Nanobody substitutions against a NifU domain protein

The target is a nitrogen-fixing NifU domain protein from Thermomonosporaceae.

Target sequence: MAETALLGGQAERPGKTPPEDGAERPGGNRLDDREVTERLQALEEILAHLERLPGPTAETALDAVALLTQVYGEALARVMDRLAAHPDLAGALAADDLVGHLLGLHGVHPVPVAERITRALADIRPHLRARGGDAELIAVSDGVARVRLSARGCGSSAAQLRQAVEAAIGAAAPELSGIEQVTDPPARPAAFVPAEALLRKPEGAR

Starting nanobody, numbered sequentially along the chain: QVQLVESGGGLVQAEGSLRLSCLVSGDVREMYSIGWYRQAPGKQREFVARIFLPNRISYADSVRGRFTISKDNSKKTLYLQMGSLQPEDTAVYYCRLSSSQAYWGQGTQVTVSS

All structures and binding effects here come from computation, not measurement.

Modeling suggests that, with R56H in CDR2 and S99G in CDR3, the binder loses affinity for the target. R56 forms salt bridges with the target's E44 and E51 and rests against its L47, whereas the shorter, mostly neutral histidine manages only a hydrogen bond to E44. Binder position 99 hardly meets the target either way, so the lost arginine is the likelier cause. The starting sequence remains the template, the best design so far and the one that receives new substitutions.

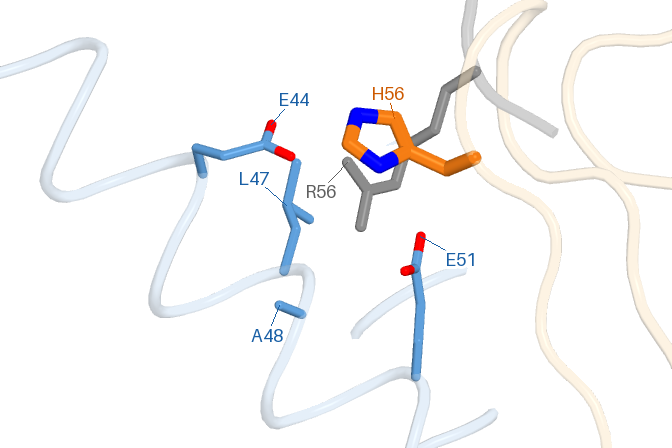
R56H beside target E44, L47, A48 and E51, with the old side chain gray, the new one orange and target residues blue. Dashes in these pictures mark polar contacts in a single prediction; the text counts only contacts that most of the models share.

With Y32R in CDR1 and S98D in CDR3 in place, predicted binding is much weaker than for the template. Y32 lies against target T69, Q70 and H106 and hydrogen bonds to the histidine, while S98 hydrogen bonds to target D63. The variant cannot be placed reliably, but losing the ring and bringing an acid near D63 could both hurt.

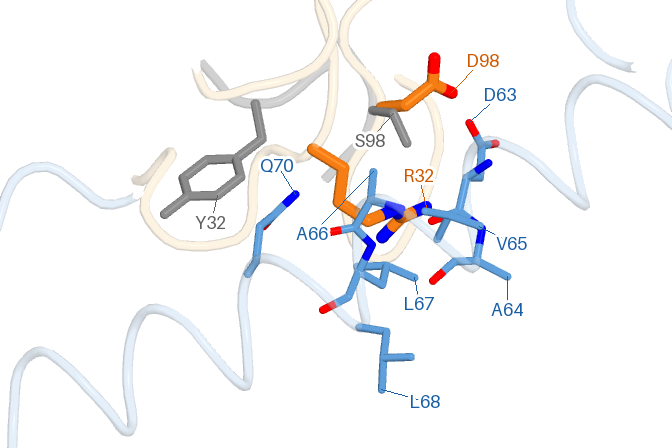
Y32R and S98D laid onto the template's pose, near target D63, A66, L67 and Q70.

The next design tries E30Y in CDR1, and binding drops sharply, per the model. The binder's E30 has no stable contact with the target, and the variant yields no trustworthy pose, so the contacts do not explain the loss.

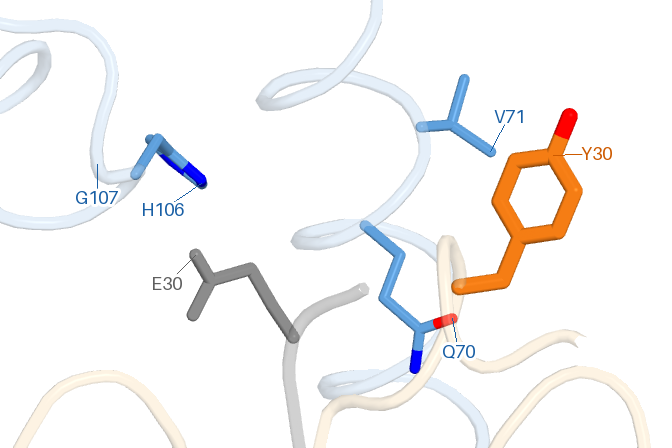
E30Y laid onto the template's pose, near target Q70, V71, H106 and G107.

Combining E30P and Y32R is expected to leave the binder far less able to bind. Again there is no reliable pose. Both designs containing Y32R fare badly, which suggests that the tyrosine matters, although proline could also distort CDR1.

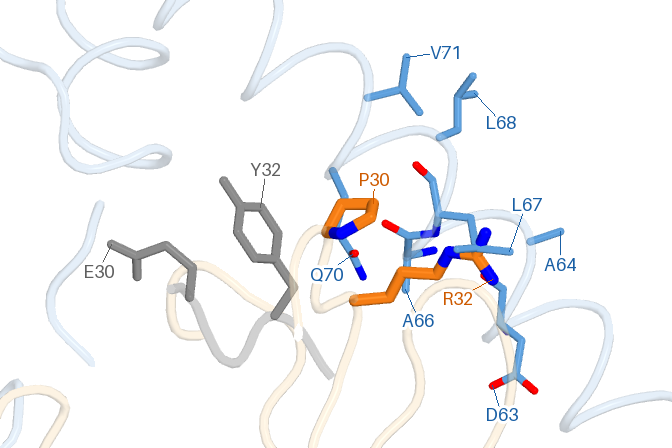
Y32R and E30P laid onto the template's pose, near target D63, A66, L67 and Q70.

Modeling suggests that, with S33L in CDR1 and S58Q in CDR2, the binder gains affinity. S33 only grazes target A66, while leucine reaches L62, D63 and A66 along that helix. Q58 keeps the serine's hydrogen bond to target E51 and also packs against that residue. Both larger side chains plausibly fill unused space, and neither can be credited alone. This design becomes the template.

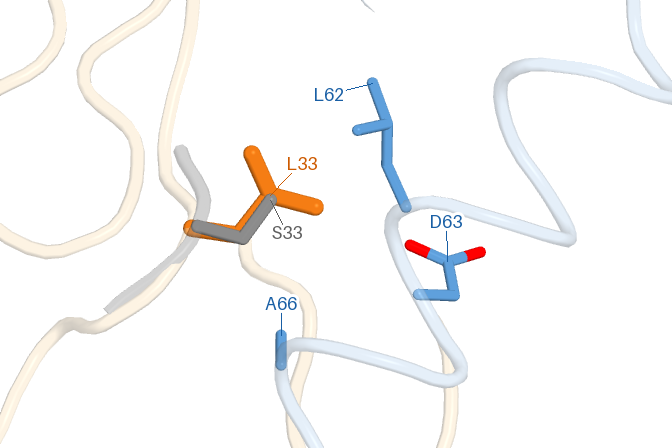
S33L beside target L62, D63 and A66.

With F52L in CDR2 and S99P in CDR3, computed binding is far weaker than for the new template. F52 covers a hydrophobic patch made of target L47, L62, V65 and A66. Leucine keeps only L62 from that patch and meets target E51, while P99 settles against target D63 and L67. Some contacts appear elsewhere, including a hydrogen bond from E30 to target H106, but L33 loses target L62 and framework Y37 loses target E59. Poorer coverage of the patch is a likely cause, though the proline may contribute.

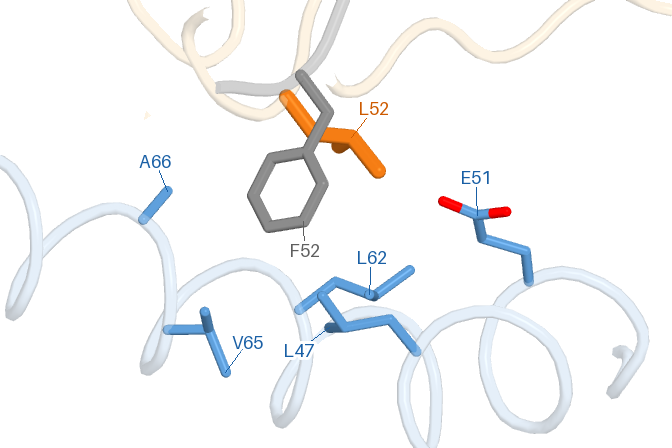
F52L beside target L47, E51, L62, V65 and A66.

Another design tries E30Y with S99D, and modeled binding holds steady. In this template E30 just brushes target H106 and G107. The tyrosine lies against both and against target L105, whose backbone it hydrogen bonds. D99, like the serine, scarcely reaches target L67 and Q70. The added contacts bring no net gain, perhaps because an aspartate near this acidic target offsets them. Neither substitution is kept.

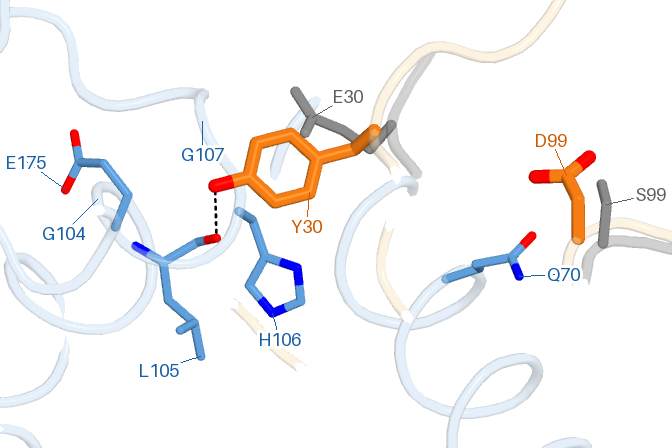
E30Y and S99D with target Q70, L105, H106 and G107.

The L53I substitution in CDR2 is predicted to leave the binder less able to bind. Isoleucine keeps the leucine's contact with target T69 and adds target V65, while the binder's N55 gains contacts with target L176 and S177. These gains do not account for the loss, though branching closer to the backbone may suit the loop poorly.

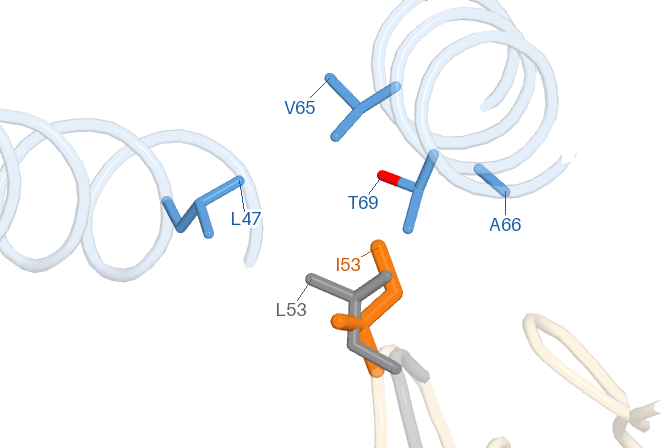
L53I beside target L47, V65, A66 and T69.

Modeling suggests that E30Y together with F52Y costs the binder affinity. Y30 rests on target H106 and G107, without the hydrogen bond to L105. Y52 hydrogen bonds to target E51 and packs against E51 and L62, but gives up L47, V65 and A66. As in the F52L design, L33 loses target L62 and Y37 loses target E59, and these losses may outweigh the new hydrogen bond. The template is unchanged.

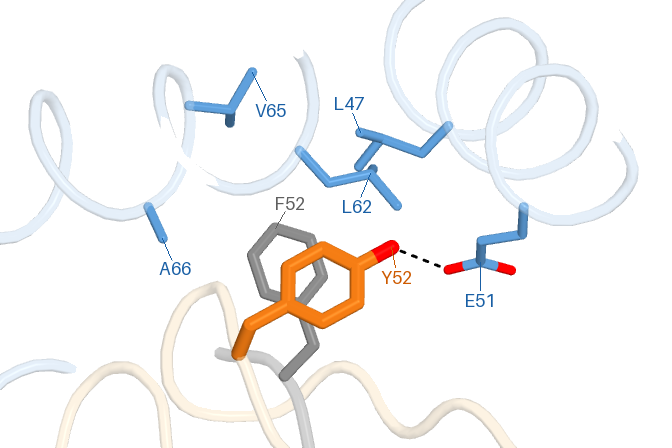
F52Y beside target L47, E51, L62, V65 and A66.

With S98N alone in place, predicted binding is much weaker than for the template. The serine's hydrogen bond to target D63 disappears, and asparagine only skims D63 and L67. The binder also shifts, and its Y32 no longer packs against target H106. The site appears to suit a small hydroxyl better than a bulkier amide.

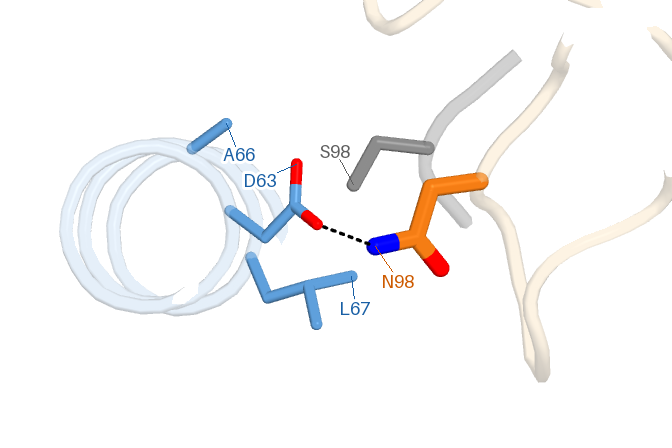
S98N beside target D63, A66 and L67.

The next design tries Y32N with R56Q, and binding falls steeply, per the model. The binder adopts a different pose. N32 retains just a faint contact with target Q70, and Q56, without the arginine's salt bridges, lies against target L105 and hydrogen bonds to the backbone of target P174. Removing an aromatic anchor and a charged one together probably leaves too little to hold the original orientation.

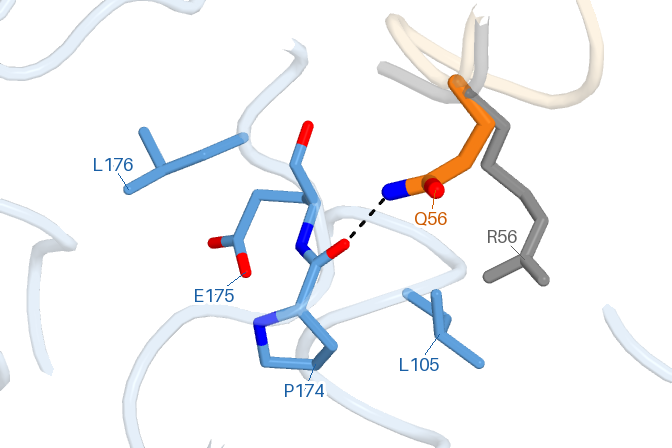
R56Q with the old binder laid onto the new pose, near target L105, P174, E175 and L176.

Pairing F52Y with L53F is expected to leave the binder better able to bind. Y52 hydrogen bonds to target E51 and packs against E51, L62 and, this time, L47. F53 extends beyond the leucine's contact with target T69 to reach L105 and H106. New hydrogen bonds also link the binder's N55, Q58 and K71 to target L176, E51 and S177, respectively. Since F52Y lost ground when paired with E30Y, either F53 supplies the gain or the adjacent rings work together. Both substitutions enter the template.

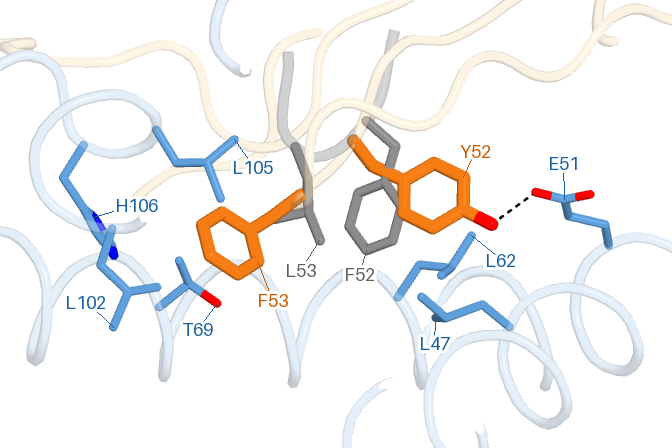
F52Y and L53F with target L47, E51, L62, T69, L105 and H106.

Modeling suggests that, when E30Y is made on this template, the binder gains affinity. E30 now rests against target H106, and tyrosine widens that contact to L105 and G107, with a hydrogen bond to the L105 backbone. Elsewhere, framework S70 gains a hydrogen bond to target D142 and the binder's R29 loses one to target G73. The same substitution was strongly unfavorable in the starting sequence, so its value depends on the rest of the binder. Possibly F53, which also touches target L105 and H106, helps seat the ring. Y30 is carried forward.

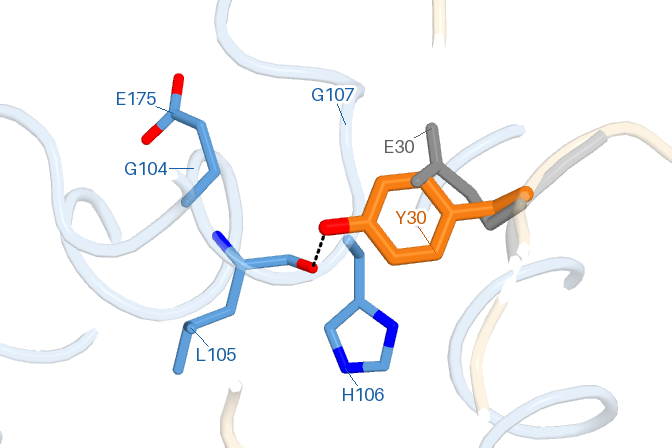
E30Y beside target G104, L105, H106, G107 and E175.

With L33R and Y52E in place, computed binding is far weaker than for the template. R33 forms salt bridges with target E59 and D63 while still touching L62 and A66. E52, however, loses target L47 and the hydrogen bond to target E51, and puts a negative charge beside that glutamate. Repulsion and the missing ring are the likeliest causes. R33 may also disturb its neighbors, since the binder's R50 and R96 lose packing against target L62 and E59, respectively.

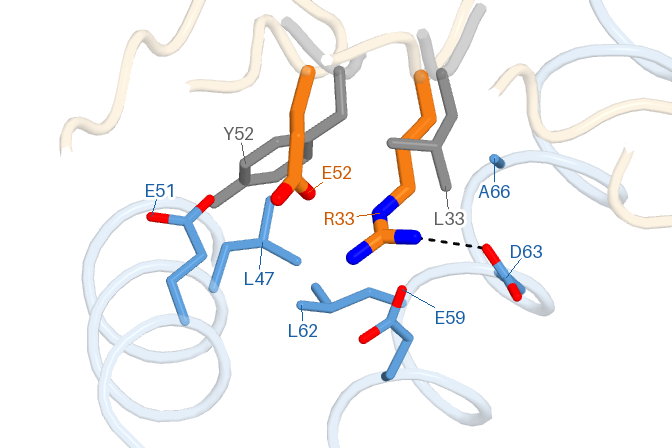
L33R and Y52E with target L47, E51, E59, L62, D63 and A66.

Another design tries I51T with Y52R in CDR2, and modeled binding drops. T51 loses the isoleucine's marginal contact with target S177. R52 forms salt bridges with target E44 and E51 and keeps L47, but leaves L62, and the binder's L33, R50 and N55 each lose some packing. Complementary charge apparently does not replace the ring, although the threonine may also unsettle the loop. Neither substitution is kept.

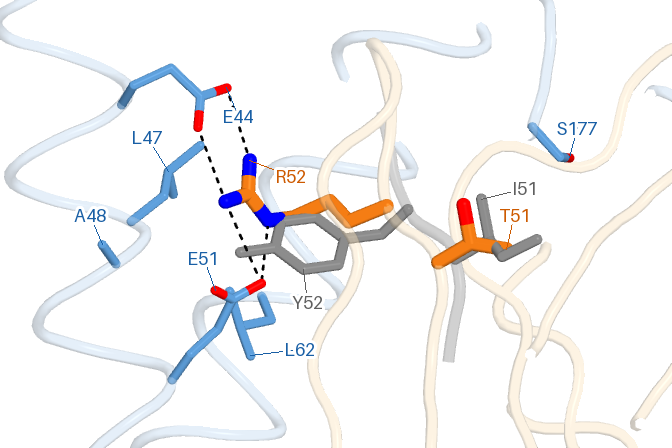
Y52R and I51T with target E44, L47, E51, L62 and S177.

The best design overall carries E30Y, S33L, F52Y, L53F and S58Q. Its interface is modeled with confidence, and it is predicted to bind far better than the starting nanobody.

Final sequence: QVQLVESGGGLVQAEGSLRLSCLVSGDVRYMYLIGWYRQAPGKQREFVARIYFPNRIQYADSVRGRFTISKDNSKKTLYLQMGSLQPEDTAVYYCRLSSSQAYWGQGTQVTVSS

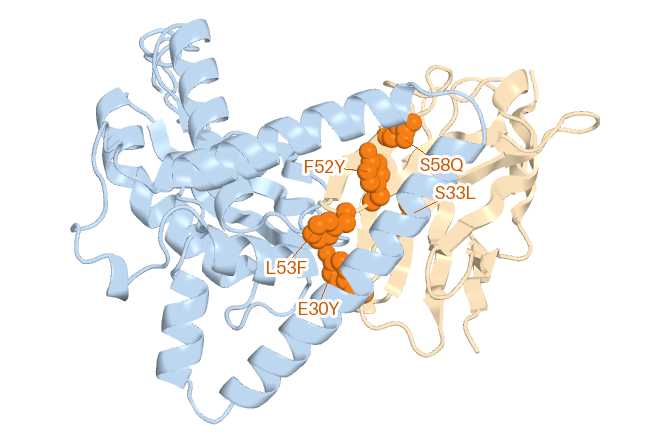
The whole final complex, with the target pale blue, the binder pale orange and side chains that differ from the start as orange spheres.

The predictions favor a binder that covers this target's hydrophobic patches and gives the surrounding acids polar or positive partners. Aromatic rings do much of the covering: Y52 on target L47 and L62, Y32 and F53 around target T69 and H106, and Y30 on target L105 to G107, though Y30 helps only in the design carrying the other four retained substitutions. L33 and Q58, favored as a pair, add packing where serines offered little.

Among the polar contacts, the favored design keeps R56 against target E44 and E51, the small S98 against target D63, and Y37, R50 and R96 around target E59. Framework R19, K75 and Y79 also meet target D142, though no design tests them. The predictions argue against removing the ring at binder position 32 or 52, even for new salt bridges at 52, and against placing an acid beside target E51. They also disfavor shorter, neutral replacements for R56, isoleucine at 53, and asparagine or aspartate at 98.